# Mutating a nanobody against FliT

The target is the bacterial flagellar protein FliT.

Target sequence: MHSTDNFTEQLKQLSDLDHIIKSELSASDINTEEITELVDKREQLLQRLLCTIDELPQLSQTEQWQQAIKETQNVVLLMQSKTTLIGQTLYKYRHGNKSVQQYKKFL

Starting nanobody, numbered sequentially rather than by an antibody scheme: EVQLVESGGGVVQPGGSLRLSCAASGFSIELAILYWYRQAAGIERELIAYIVNDENTHYVDSVKGRFTISRDNSENTMYLQMNSLRAEDTGLYYCARISFFHVFRKLLRGTPDHWGQGTLVTVSS

The two are predicted to dock like this:
């Protein structure tokens, strides 16, 4: 199931999934469990794309693949900023080192 | 297998410079967040910098303006350029990573999933 047609289709699916993830991360009340499920689907799809690249290494040089790497990095940065914001909110409502340690365990 | 190998540590006078390298194997550095940590004697490891890509880097205040994190994707290697070194910069320097495949869960749980062995930097007065 690894062909150039599947590669392009899977890149489109990755892009569609990224739009959903970004939308969910923009909500005022982020559902961490839903984001985790979406990220799991994204990981599976990325692993399939990497399998295809192992078979056809020249696909790693395509503009479409390079853009997908960039989009992956942007989604990671957005997740990282949202995780930090959640931790900062918990810290502001707590006093003392115990509250900070509970935040670190959550992360 | 994932490996991270640091090099470039050594002894330097205050105000001097060093360039650390972290050679990665078993994964593409383009699909991970890469970190530099340091550990001075008697202190827990501290994060000092990380890089997601050339446009997205982060530094703690104590090294900002003096240290520069970078990478070379073609050599699968990360670097730390350390300038204006001070005695408090002495310590064991580690590179580390979190793979993008598990990044959300690891960010929620807190720590890098792979570490190098470290390279010693000594700033002697």
């Amino acid at each position: 199931m690894h062909s150039t047609d599947n590669f392009t289709e899977q890149l489109k699916q990755l892009s569609d999934l990224d739009h959903i993830i970004k939308s969910e991360l923009s909500a005022s009340d982020i559902n961490t469990e839903e984001i985790t499920e979406l990220v799991d689907k994204r990981e599976q799809l990325l692993q399939r794309l990497l399998c295809t690249i192992d078979e056809l290494p020249q696909l790693s040089q395509t503009e479409q693949w390079q853009q997908a790497i960039k989009e992956t990095q942007n989604v990671v940065l957005l997740m990282q900023s949202k995780t930090t914001l959640i931790g900062q909110t918990l810290y502001k409502y707590r006093h003392g080192n115990k509250s900070v340690q509970q935040y670190k365990k959550f992360l | 297998e994932v490996q991270l190998v640091e090099s470039g540590g050594g002894v330097v006078q205050p105000g001097g410079s060093l360039r650390l390298s972290c050679a990665a194997s078993g994964f593409s550095i383009e699909l991970a967040i890469l970190y530099w940590y340091r550990q001075a004697a008697g202190i827990e490891r501290e994060l000092i910098a990380y890089i997601v890509n050339d446009e997205n880097t982060h530094y703690v205040d104590s090294v900002k303006g003096r240290f520069t994190i970078s990478r070379d994707n073609s050599e699968n290697t990360m670097y730390l350029q350390m300038n204006s070194l001070r005695a408090e910069d002495t310590g064991l320097y580690y590179c580390a990573r979190i793979s993008f495949f598990h990044v959300f869960r690891k960010l929620l749980r807190g720590t890098p999933d792979h570490w190098g062995q470290g390279t010693l930097v000594t700033v002697s007065s």

All structures and changes in binding described here are computed predictions, and none comes from a measurement.

## CDR1 and CDR2 beside target residues 76 to 80

The first step, I33V in CDR1, is expected to reduce affinity. I33 only grazes target V76 and Q80, yet with valine the nanobody has no reliably modelled pose. Such light contact does not readily explain the cost of removing one carbon, so isoleucine may also support the binder's own loops.

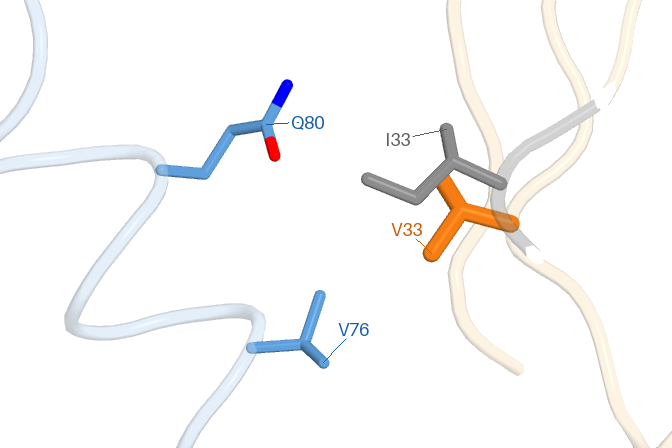
I33V beside target V76 and Q80, with the old side chain in gray, the new one in orange and target residues in blue. The close-ups each come from a single predicted structure, whose polar contacts are dashed; the discussion ignores those that don't recur across predictions.

Pairing I33V with V52Q in CDR2 is expected to reduce affinity sharply. V52 rests against target L77, while the variant cannot be placed with confidence. The result is worse than for I33V alone, which suggests that a longer, polar side chain is a poor partner for that leucine.

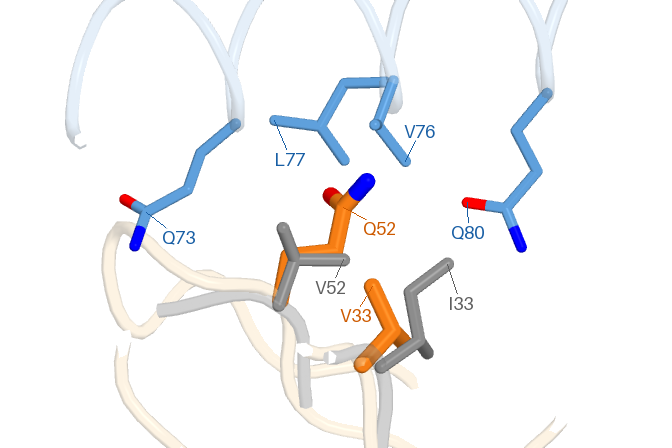
V52Q and I33V laid onto the parent's pose, near target Q73, V76, L77 and Q80.

## The middle of CDR3 and positions off the interface

The next step combines F100S and F104L in CDR3, and a large loss of affinity is predicted. In the starting design, F100 lies against target T72, Q73 and V76, and F104 against target I35, T36, V39 and M79. The variant has no dependable pose. Serine gives up much more nonpolar surface than leucine does, but this step cannot separate their effects.

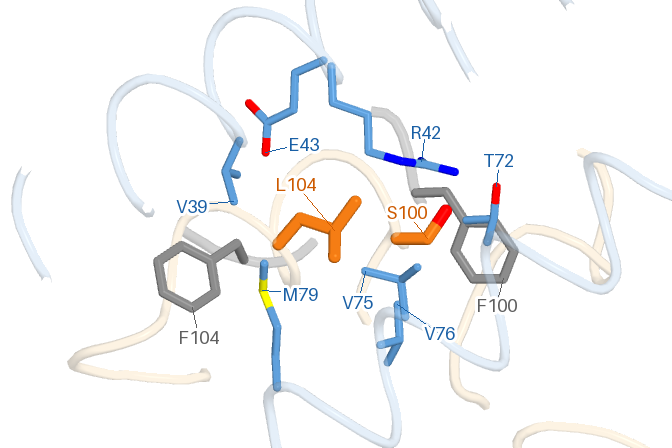
F100S and F104L, with target residues including V39, T72, V76 and M79.

Together, E30Q in CDR1, H58K in CDR2 and F104L are expected to enhance affinity. Q30 keeps the glutamate's packing against target I69 and its backbone hydrogen bond to target Q73, and position 58 has no lasting contact before or after. L104 still meets target V39 and M79 but trades I35 and T36 for V75 and V76. As the pose shifts, binder F101 leaves target L46 and Q47 for V39, and binder L107 reaches target T32.

Leucine may fit better among these aliphatic helix residues, although the gain belongs to all three mutations. Its presence here also points to F100S as the likelier problem in the previous step. This variant becomes the parent sequence, the one on which further mutations are made.

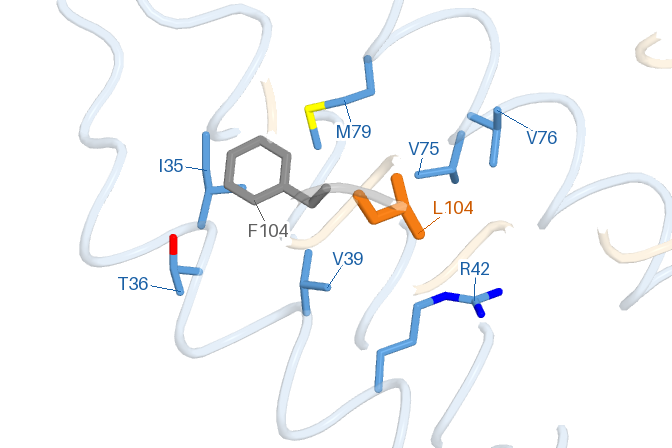
F104L among target I35, T36, V39, V75, V76 and M79.

Adding S28T in CDR1 and H102N in CDR3 is also expected to enhance affinity. Neither position holds a steady contact with FliT in either form, so the contacts offer no explanation. An effect on loop shape is possible. Both mutations are carried forward.

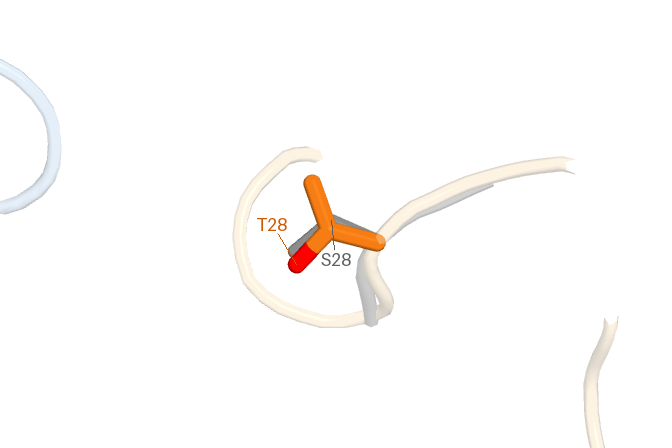
S28T, with no target residue near enough to be drawn.

With the reversions N102H and L104F, predicted affinity falls. Position 102 still has no stable partner, while F104 keeps target V39 and M79 but loses V75 and V76. Binder F101 moves back from target V39 to L46 and Q47, and binder R105 stops packing against target T36 and D40. This fits the idea that leucine seats the loop better, though position 104 again does not change alone.

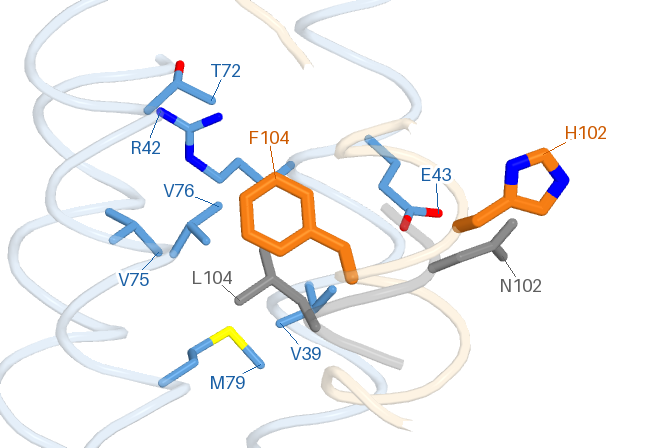
L104F and N102H, with target residues including V39, V75, V76 and M79.

F100P, made alone, is expected to reduce affinity greatly. The ring that covers target T72, Q73 and V76 is gone, and no trustworthy pose emerges. Proline also restricts the backbone and lacks an amide hydrogen, so both lost packing and a distorted loop could contribute.

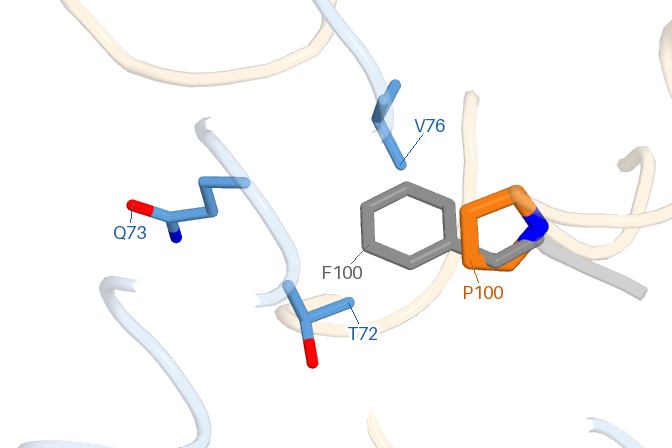
F100P next to target T72, Q73 and V76.

## CDR3 along target residues 32 to 40

The combination of Y50N in CDR2 and L107Y in CDR3 is expected to enhance affinity. Position 50 stays marginal, brushing target Q80 as tyrosine and target F106 as asparagine. Binder L107 contacts target T32, M79 and I86, whereas Y107 packs against T32, I35 and M79 and forms hydrogen bonds to target T36 and the backbone of T32. The larger side chain is a plausible source of the gain, but Y50N may share in it. Both enter the parent sequence.

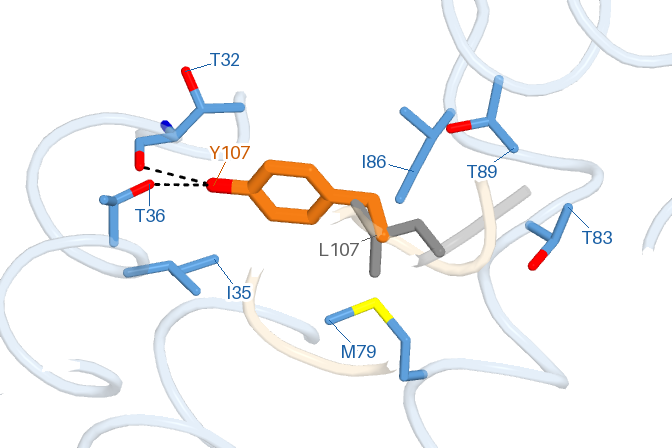
L107Y with target residues including T32, I35, T36, M79 and I86.

For R105G, Y107N and G110A, all in CDR3, the prediction is a steep drop in affinity. R105 lies along target T36, V39 and D40 and forms a salt bridge with D40, while glycine barely reaches target E43. N107 holds none of the tyrosine's contacts, position 110 remains without a steady partner, and the pose shifts. Shortening both long side chains probably removes much of the loop's hold on this helix.

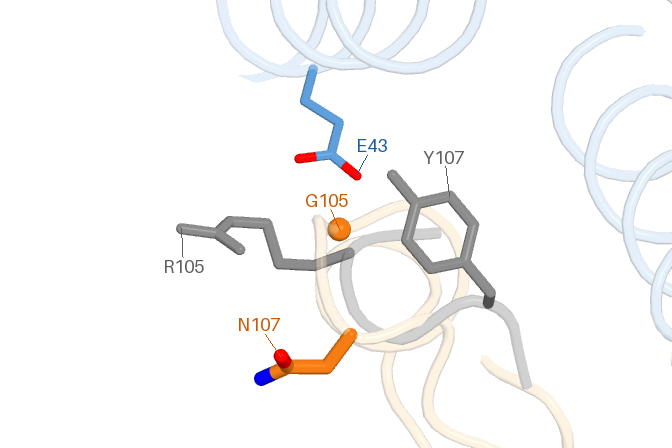
Y107N and R105G near target E43, with the parent binder laid onto the new pose.

R105Q with L108N is expected to reduce affinity too. Neutral Q105 cannot form the salt bridge and only skims target D40, and N108 gives up the leucine's contact with target Q80. In the shifted pose, binder Y107 also loses its packing and hydrogen bond at target T32. The missing charge, the missing nonpolar surface or both could be responsible.

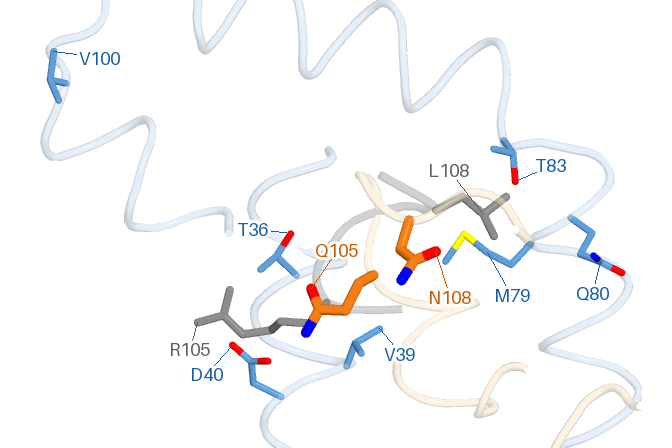
R105Q and L108N, with target residues including T36, V39, D40 and Q80.

N50D together with Y107Q leaves predicted affinity essentially unchanged. D50 has no persistent contact with FliT. Q107 keeps the packing against target T32 and M79, loses the tyrosine's hydrogen bonds and gains a backbone hydrogen bond to target T83. A ring therefore seems dispensable here, at least alongside D50, perhaps because glutamine reaches farther than asparagine. The parent sequence keeps N50 and Y107.

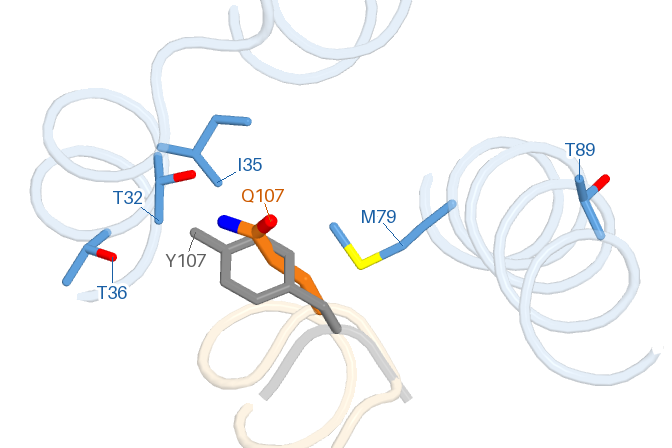
Y107Q beside target T32, I35, T36, M79 and T89.

## Around the target helix bearing V76 and M79

The step with V52T and L104I is expected to reduce affinity severely. In the parent sequence, V52 meets target L77 and L104 sits among target V39, V75, V76 and M79, but the variant has no convincing pose. Both mutations roughly preserve size. Threonine puts a hydroxyl into a nonpolar contact and isoleucine moves the branch next to the backbone, and either might spoil a close fit.

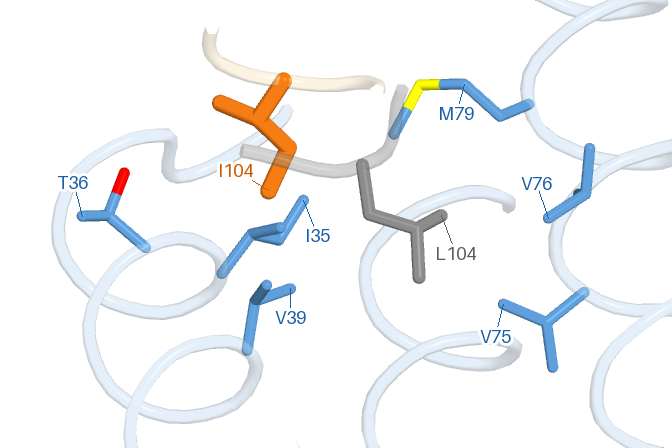
L104I laid onto the parent's pose, with target residues including V39, V75, V76 and M79.

F100D brings a large predicted reduction in affinity. A short, charged side chain replaces the ring against target T72, Q73 and V76, and the complex can no longer be modelled with confidence. Serine, proline and aspartate differ greatly but all appear in heavy losses, so the likely common cause is removal of the broad hydrophobic ring.

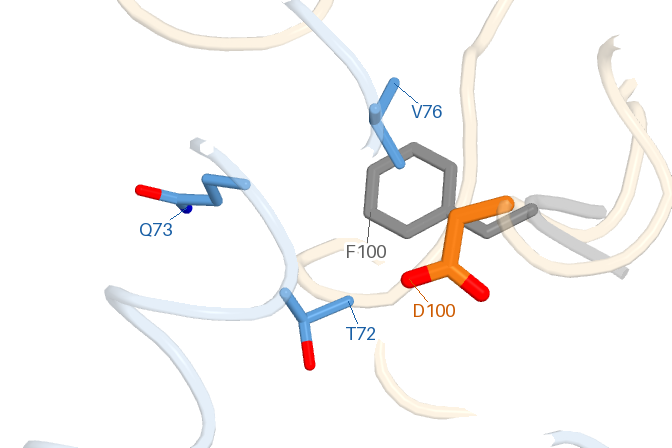
F100D next to target T72, Q73 and V76.

V52I plus L108I is expected to reduce affinity. I52 contacts target L77 just as valine does, while I108 loses the leucine's packing against target Q80 and only brushes T83. The visible loss is at position 108, suggesting that branching matters there, although the extra bulk at position 52 may also have a cost.

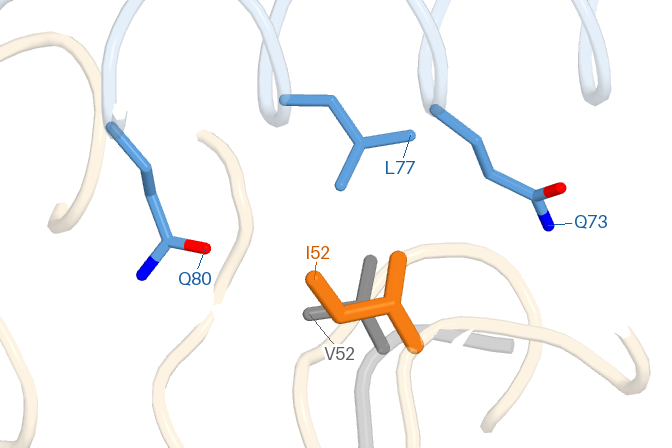
V52I near target Q73, L77 and Q80.

On its own, Y107F is expected to enhance affinity. Removing the hydroxyl eliminates the hydrogen bonds to target T32 and T36, but the ring stays against target T32, I35 and M79 and adds I86. Elsewhere, binder I33 loses its packing against target V76. The mostly nonpolar patch around position 107 seems to suit a plain ring, perhaps because the hydrogen bonds do not repay the cost of taking the hydroxyl out of water. F107 joins the parent sequence.

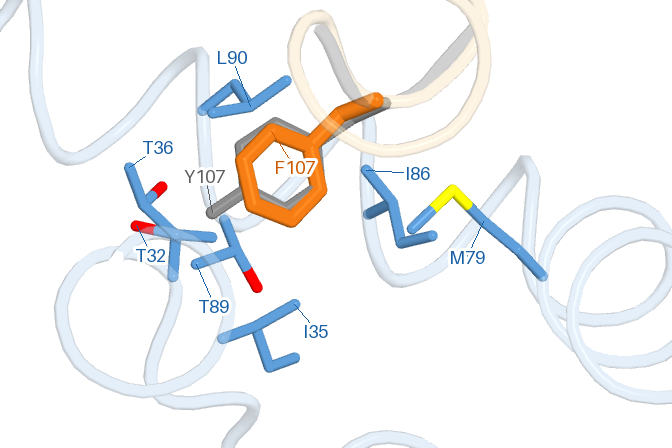
Y107F with target residues including T32, I35, T36, M79 and I86.

## Polar contacts at target Q73, Q80 and D40

I33H in CDR1 with N53P in CDR2 is expected to reduce affinity by a wide margin. I33 lightly touches target V76 and Q80, and N53 forms a hydrogen bond to target Q73. No reliable pose is found for the variant. Proline cannot replace the asparagine's amide and may bend CDR2, while histidine may fit poorly in the isoleucine's space.

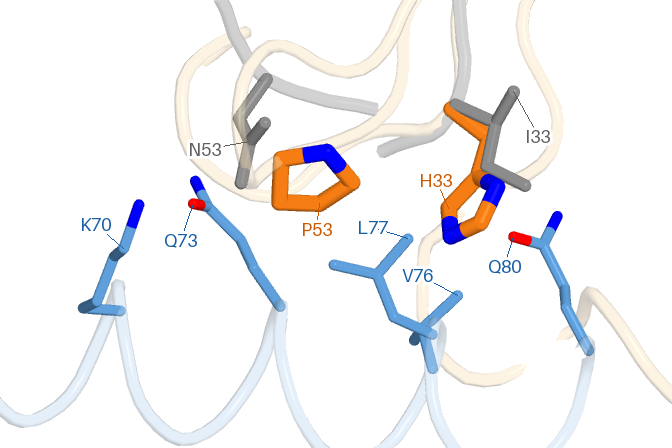
N53P and I33H laid onto the parent's pose, near target K70, Q73, V76, L77 and Q80.

When I33R is combined with R105H, predicted affinity again falls steeply. R33 gains a hydrogen bond to target Q80, and H105 makes one to target D40 in place of the arginine's salt bridge and packing. Binder L108 loses target M79 and Q80, although binder L31 and V52 pick up contacts. The new interactions apparently do not make up for those lost along CDR3.

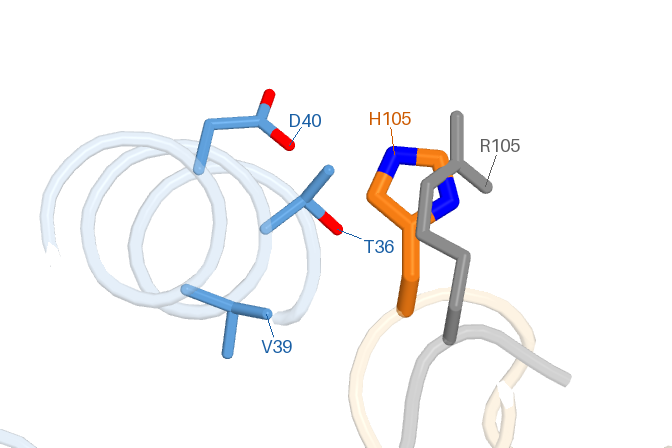
R105H beside target T36, V39 and D40.

## The interface as a whole

The best design is the parent sequence left by the Y107F step. It carries S28T, E30Q, Y50N, H58K, H102N, F104L and L107F relative to the start, a set that is expected to enhance affinity greatly.

Final sequence: EVQLVESGGGVVQPGGSLRLSCAASGFTIQLAILYWYRQAAGIERELIANIVNDENTKYVDSVKGRFTISRDNSENTMYLQMNSLRAEDTGLYYCARISFFNVLRKFLRGTPDHWGQGTLVTVSS

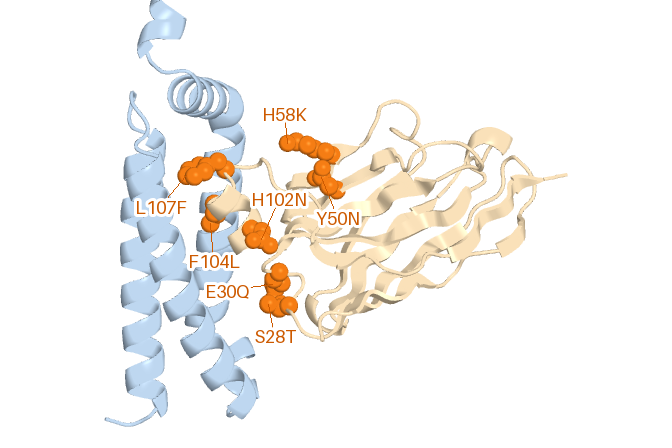
The final complex, with FliT in pale blue, the nanobody in pale orange and side chains that differ from the start as orange spheres.

The predictions favor a CDR3 that lays well-shaped hydrophobic side chains across FliT's helices. The clearest evidence, from single mutations, supports phenylalanine at position 100 against target T72, Q73 and V76, and phenylalanine over tyrosine at position 107 against target T32, I35, M79 and I86. Combined mutations point to leucine at 104 among target V39, V75, V76 and M79, leucine at 108 beside target Q80, and arginine at 105 for both packing and a salt bridge to target D40.

Outside CDR3, the predictions favor keeping isoleucine at 33 and, less certainly, valine at 52 against target L77 and asparagine at 53 for its hydrogen bond to target Q73. They argue against proline or small polar residues at 100 and against shortening R105. Even mild swaps at 33, 52, 104 and 108 deserve caution, as does gaining a hydrogen bond at the expense of nonpolar packing.